Redesigning a Minibinder for Ribosomal Protein L35Ae

The binder covered a patch of strands and loops on 50S ribosomal protein L35Ae, from an unclassified member of the Euryarchaeota. Exposed nonpolar side chains and backbone groups lay there among several positively charged residues.

Target sequence: MATKERTGIIKSFRRGQHVVHDYVTIVEVEGDVDRAALVGARVDWKREDGFQIRGRVQSPHGNGRAVLVRWRKGFPPQGIGGRVTIRAE

Starting binder, 68 residues: PGPGYEIVEGGFTREELDFWRENFRNWMRVNGYEKITEESINKFVKILKEFMPETDVETLRRVFRKYQ

The predicted pose of the binder on its target:
């Protein structure tokens, strides 16, 4: 069984009060997909030089195509607007 | 970590260390490093600190030196 890959776009940080090292972003998923099935999926943001940052889908967000993605060790503001790869395990 | 986890200093789980190891090796490949050297480690850690400044890079340096 091949792992299904999907593309998303990081829209913004979710506003809220969290522990300093936990970050959550809103990611809009491309295509028609059951967002509930994506909970726990790996989300990778990759630079051109191969450096990557990994998060996990936390939950669906809103009624559209968005999910919340949690980045345990943080996520840089420079990644907002960027594309990510979402892989179900 | 428990049976499938090993206790690793710096607060990293085995899964996190596997990710960082894979991340570093892929970065090495893209950047033309054939083997782990202090130069390759230092350059990768510099990038890591830029994006995640509170990460325990000293633990990761030690981890990278161990993985082949």
């Amino acid at each position: 069984m091949a792992t299904k890959e999907r593309t998303g776009i990081i829209k913004s940080f979710r506003r809220g009060q969290h522990v300093v090292h936990d970050y959550v972003t809103i990611v809009e998923v491309e295509g028609d997909v059951d967002r509930a099935a994506l909970v726990g999926a790996r989300v990778d943001w990759k630079r051109e030089d191969g450096f990557q940052i990994r998060g996990r889908v936390q939950s669906p967000h809103g009624n559209g195509r968005a999910v919340l993605v949690r980045w345990r060790k943080g996520f840089p503001p420079q990644g907002i607007g960027g594309r990510v790869t979402i892989r179900a395990e | 970590p428990g049976p499938g986890y090993e206790i690793v200093e710096g607060g990293f789980t085995r899964e996190e260390l596997d990710f960082w190891r894979e991340n570093f090796r892929n970065w090495m490949r893209v950047n033309g490093y054939e083997k782990i050297t202090e130069e390759s480690i230092n350059k990768f850690v510099k990038i890591l600190k830029e994006f995640m400044p509170e990460t325990d890079v000293e633990t990761l340096r030690r981890v990278f030196r161990k993985y082949q």

All structures were modelled, and every verdict on binding was a prediction drawn from the computed interface rather than a measurement. Each candidate carried one or more swaps in the binder and was compared with the current lead, initially the starting design.

1. W27→N/M52→D caused a large decrease in predicted affinity. W27, in the binder's first helix, had rested against target D49 and F51, and loop residue M52 against target K73. With both replaced by small polar residues, the binder could not be placed reliably, although either swap might have been responsible.

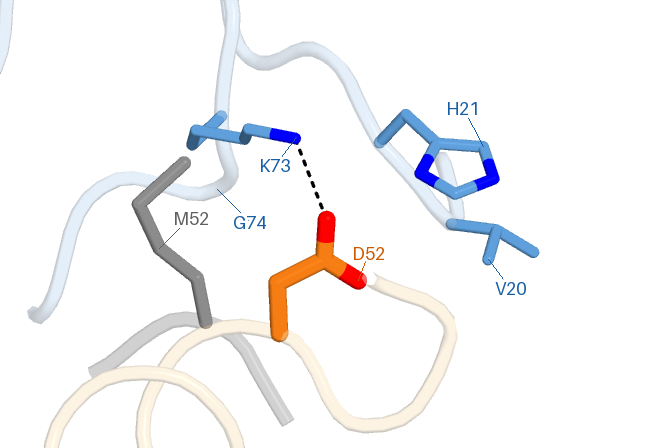
M52→D near target H21, K73 and G74, with the old side chain gray, the new one orange and target residues blue. Dashes in these pictures mark polar contacts in a single prediction; the text follows the consensus of the predictions, so the two can differ.

2. E16→L was predicted to be harmful. The glutamate, in the first helix, had formed a salt bridge with target R72, and the candidate's binding position was uncertain. An uncharged leucine probably suited this positive neighborhood less well.

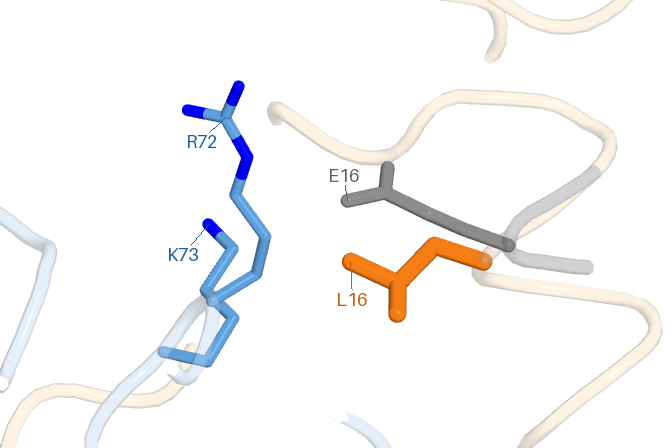
E16→L beside target R72 and K73.

3. E15→L/F19→I/F51→H scored far below the current lead and gave no dependable complex. Binder E15 had paired with target R56, F19 had lain across target Q52, I53 and R54, and binder F51 had met target R47, F51 and P76. A charge and two phenyl rings went at once, so their effects could not be separated.

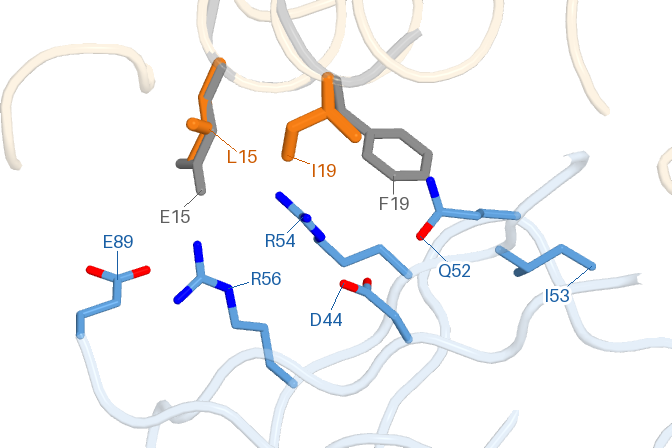
F19→I/E15→L laid onto the earlier pose, near target Q52, I53, R54 and R56.

4. With F51→Y, predicted affinity increased. This ring in the binder's second helix kept its contacts with target R47, F51 and P76, reached target W45 and gained a hydrogen bond to target R47. Binder W27 also gained one to target D49. Tyrosine apparently preserved the aromatic fit while adding a useful polar tip, and the candidate became the current lead.

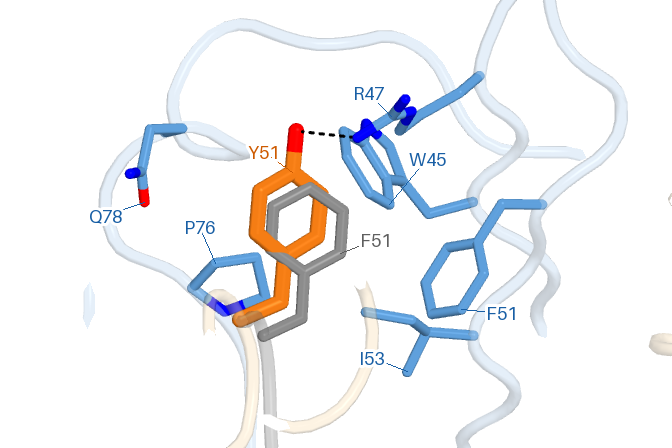
F51→Y among target W45, R47, F51 and P76.

5. F19→L/V30→I was predicted to be very harmful, and no trustworthy pose emerged. In the first helix, F19 had covered target Q52 through R54, and V30 had touched target D49. Both replacements were hydrophobic, suggesting that shape mattered at one or both sites.

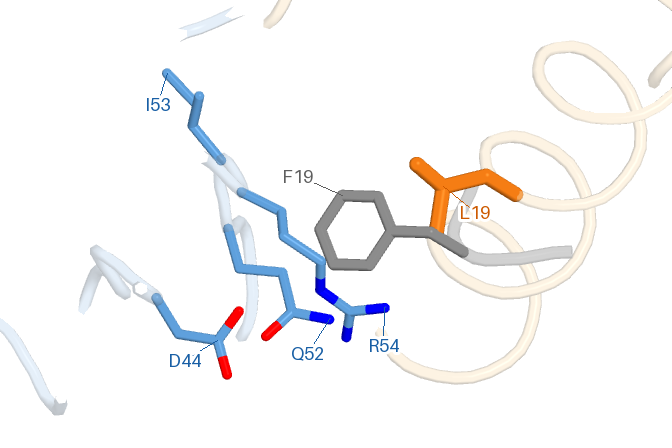
F19→L over target D44, Q52, I53 and R54.

6. For E15→M/E54→H, predicted affinity fell sharply. Methionine made no lasting contact where E15 had formed a salt bridge with target R56. Loop residue E54 had hydrogen bonded to target Y23 in the current lead, but histidine only grazed it, and binder M52 lost touch with target I53. Removing two negative charges plausibly weakened attraction to this basic surface.

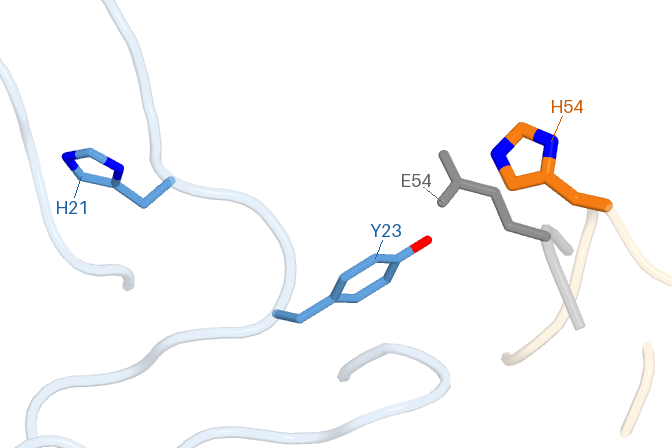
E54→H beside target H21 and Y23.

7. W20→R scored far below the current lead. The tryptophan, in the first helix, had leaned on target F51, whereas the arginine variant had no well-defined placement. Adding a positive charge near an already positive surface may have been the difficulty.

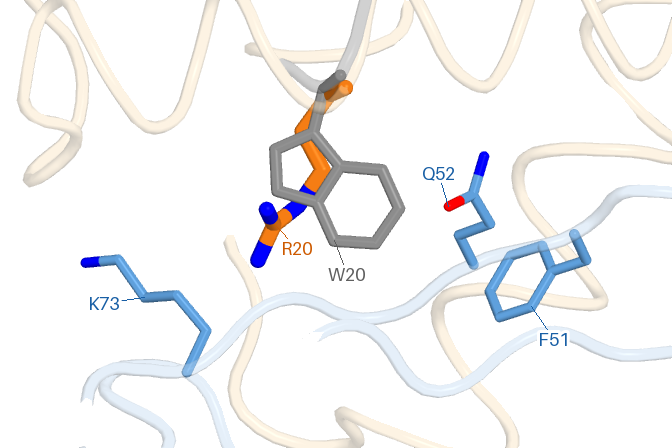
W20→R laid onto the earlier pose, near target F51, Q52 and K73.

8. E54→D left predicted affinity essentially unchanged. The shorter acid hydrogen bonded to target H21 instead of Y23, apparently an even trade that preserved the loop's charge. The swap was not carried forward.

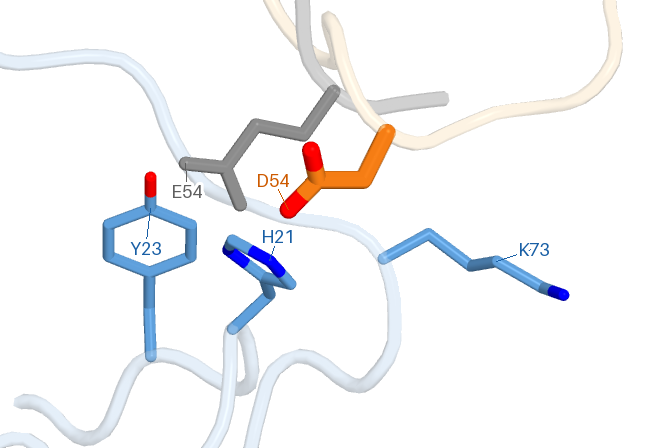
E54→D near target H21, Y23 and K73.

9. E16→D/W27→K/Y51→Q lowered predicted affinity greatly, leaving the complex unresolved. The swaps shortened the acid that paired with target R72 and removed both the W27 and Y51 rings from around target F51. Lost aromatic packing was a likely cause, though no single swap could be blamed.

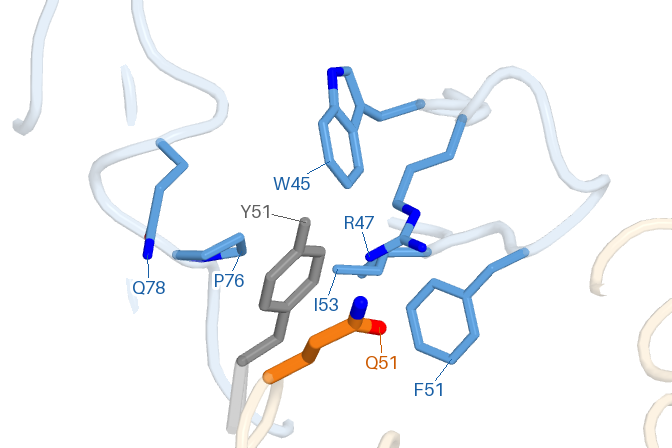
Y51→Q laid onto the earlier pose, among target W45, R47, F51 and P76.

10. N23→S/Y51→F was predicted to be strongly harmful and yielded no credible pose. Binder N23, in the first helix, had hydrogen bonded to the backbone of target Q52, and Y51 to target R47. Restoring phenylalanine made this simply the starting design with S23. Since that design had a defined interface, the comparison implicated serine, perhaps too short to reach the backbone.

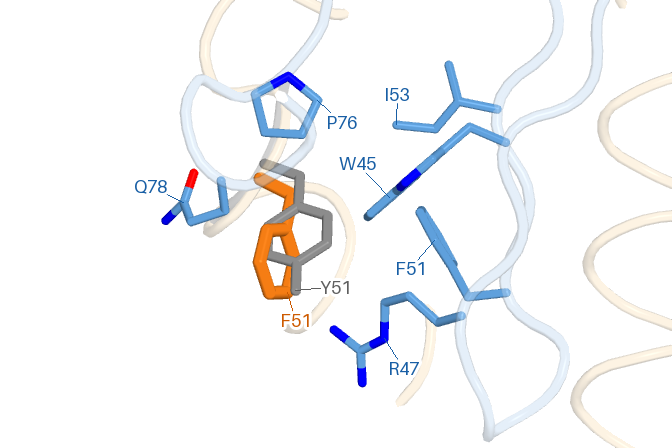
Y51→F laid onto the earlier pose, among target W45, R47, F51 and P76.

11. R21→L/V45→L/L48→H brought a steep drop in predicted affinity, with no reliable docking position. Of these helical residues, only L48 had consistently touched the target, at F51. A polar histidine may have fitted poorly there, or the other swaps may have disturbed the binder's fold.

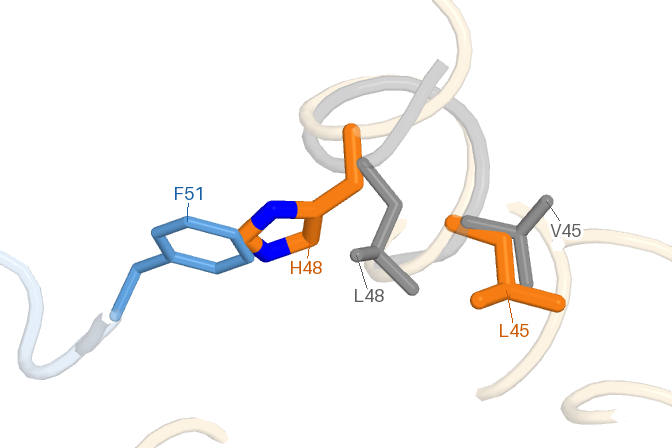
L48→H/V45→L laid onto the earlier pose, near target F51.

12. L48→A scored above the current lead and replaced it. Alanine, in the second helix, still touched target F51. Elsewhere, the backbone of binder E54 gained a hydrogen bond to that of target K73, while E16 lost its salt bridge with target R72, so that pairing was not indispensable. The smaller side chain may have let the binder settle differently.

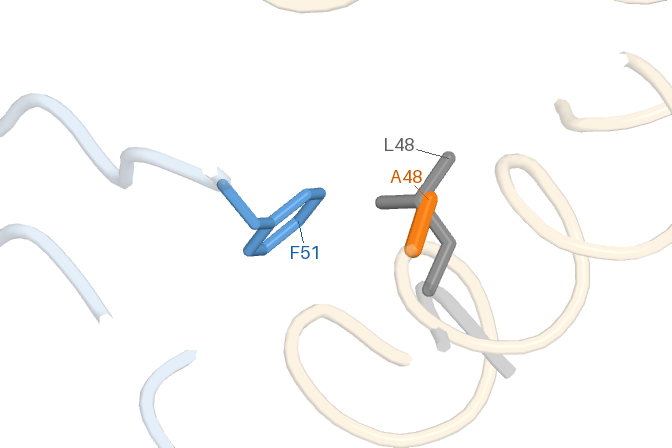
L48→A against target F51.

13. After N31→Y, predicted affinity decreased greatly and the binder's placement became doubtful. The asparagine, in the first helix, had hydrogen bonded to the backbone of target D49. A bulky ring probably could not reproduce that compact contact with the target's loop.

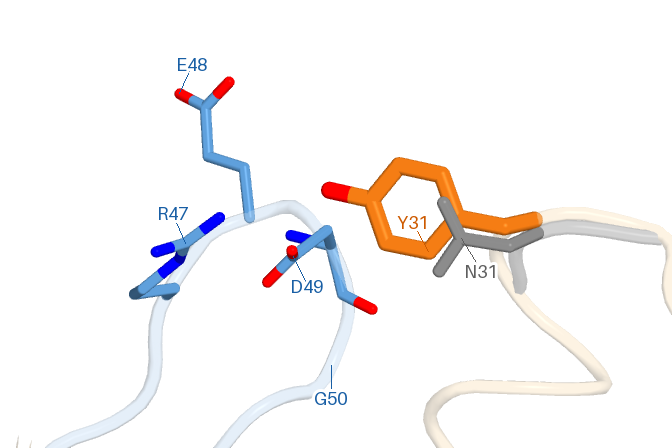
N31→Y laid onto the earlier pose, near target R47, E48, D49 and G50.

14. F19→K/Y51→P scored far below the current lead, without a convincing complex. Lysine put a positive charge where F19 had met target Q52 through R54. Proline removed the ring that bonded to target R47 and now also reached target I53, and it may have distorted the second helix. Either swap could have accounted for the result.

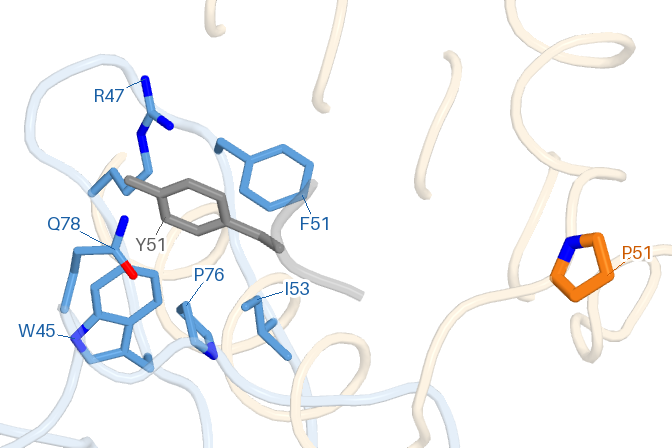
Y51→P laid onto the earlier pose, among target W45, R47, F51 and I53.

15. W27→D was predicted to be severely harmful by itself, and no firm pose remained. Tryptophan had both hydrogen bonded to target D49 and covered part of target F51. Aspartate offered neither a donor nor a broad ring, and might have repelled target D49. Loss of the ring may also have hurt candidates 1 and 9.

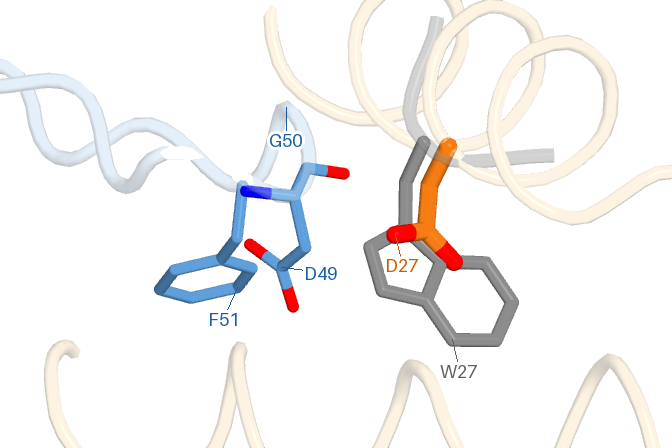
W27→D laid onto the earlier pose, near target D49, G50 and F51.

16. With N23→A/Y51→K/M52→I, predicted affinity dropped a long way and the interface was poorly defined. The swaps removed the hydrogen bond to the target Q52 backbone, placed lysine near target R47, and put a branched residue where M52 had spanned target F51, I53 and K73. Their individual costs were unknown.

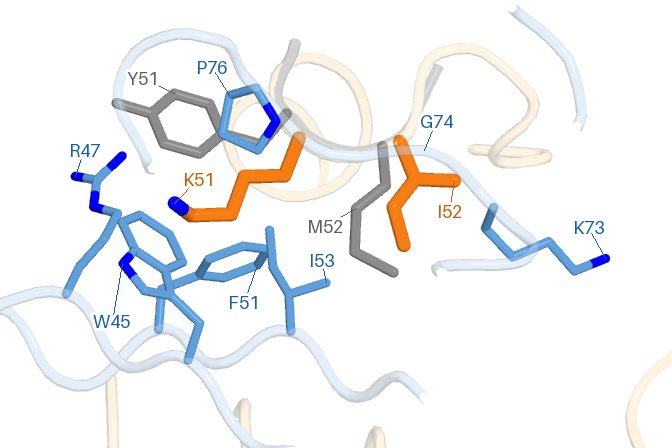
Y51→K/M52→I laid onto the earlier pose, near target R47, F51, I53 and K73.

17. W20→Y/I47→L was predicted to be helpful and became the current lead. L47, in the second helix, kept isoleucine's contacts with target R47 and F51, while Y20 left target F51 and only brushed target Q52 through R54. The gains lay in a binder loop, where the G11 backbone hydrogen bonded to target R72 and K73, and F12 met target K73. A small repositioning seemed possible, but neither swap could be credited alone.

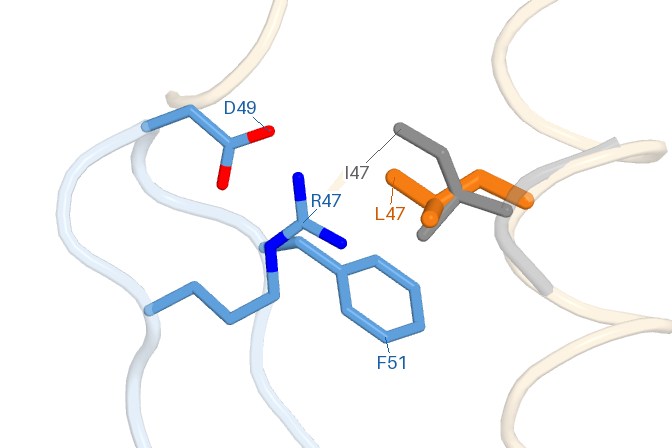
I47→L beside target R47, D49 and F51.

18. E16→Q/F19→Y/P53→L decreased predicted affinity heavily, and the binder could not be positioned with assurance. Glutamine removed the charge from E16, which had again paired with target R72. Tyrosine added a hydroxyl where F19 had met target D44 and Q52 through R54, and leucine probably loosened a loop that had only skimmed the target. Any of the three might have contributed.

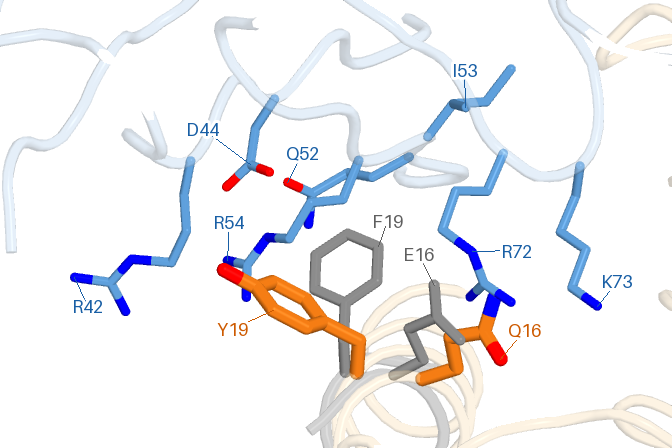
F19→Y/E16→Q laid onto the earlier pose, near target D44, Q52, R54 and R72.

19. Y20→E/E54→D/T55→V scored above the current lead and was kept. D54 retained the backbone hydrogen bond with target K73 and added a hydrogen bond to target H21, while binder Y51 reached target Q78. E20 made no persistent contact, and V55, like threonine, scarcely touched target K73. Extra negative charge may have helped, consistent with the opposite result for W20→R. E54→D had been neutral in an earlier lead, and the gain could not be assigned to one swap.

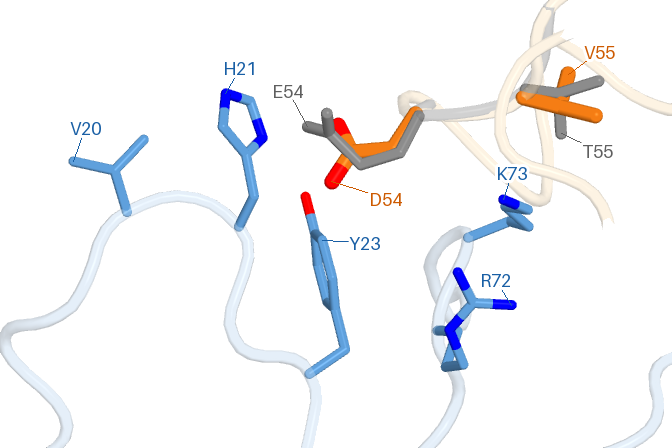
E54→D/T55→V near target H21, Y23, R72 and K73.

Candidate 19 was the best design overall. It carried W20→E/I47→L/L48→A/F51→Y/E54→D/T55→V relative to the starting design, scored far above it and had a confidently modelled interface.

Final binder: PGPGYEIVEGGFTREELDFERENFRNWMRVNGYEKITEESINKFVKLAKEYMPDVDVETLRRVFRKYQ

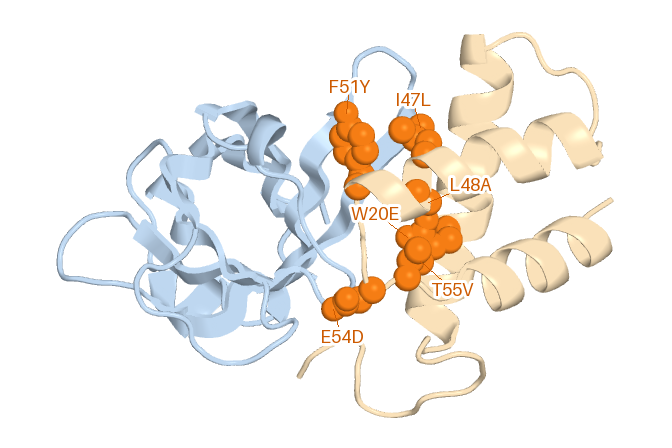
The whole final complex, with the target pale blue, the binder pale orange and side chains that differ from the start as orange spheres.

The predictions favored a nonpolar cluster around target F51, supplied by binder W27, F44, L47, A48, Y51 and M52. Within it, they preferred tryptophan at 27, a small residue at 48 and tyrosine at 51, with both rings also making hydrogen bonds. Asparagines at binder positions 23 and 31 suited the exposed backbone of target Q52 and D49. F19 covered target Q52 through R54, and every candidate replacing it scored lower, although always with other swaps present.

Around this center, the models favored acidic binder residues: E15 facing target R42 and R56, E16 facing target R72, and either acid at 54 near target H21 and K73. Position 20 needed no ring in the final design. The changes the predictions discouraged were arginine at 20, leucine at 16, loss of the rings at 27 and 51, and replacement of the asparagines that held the target's backbone.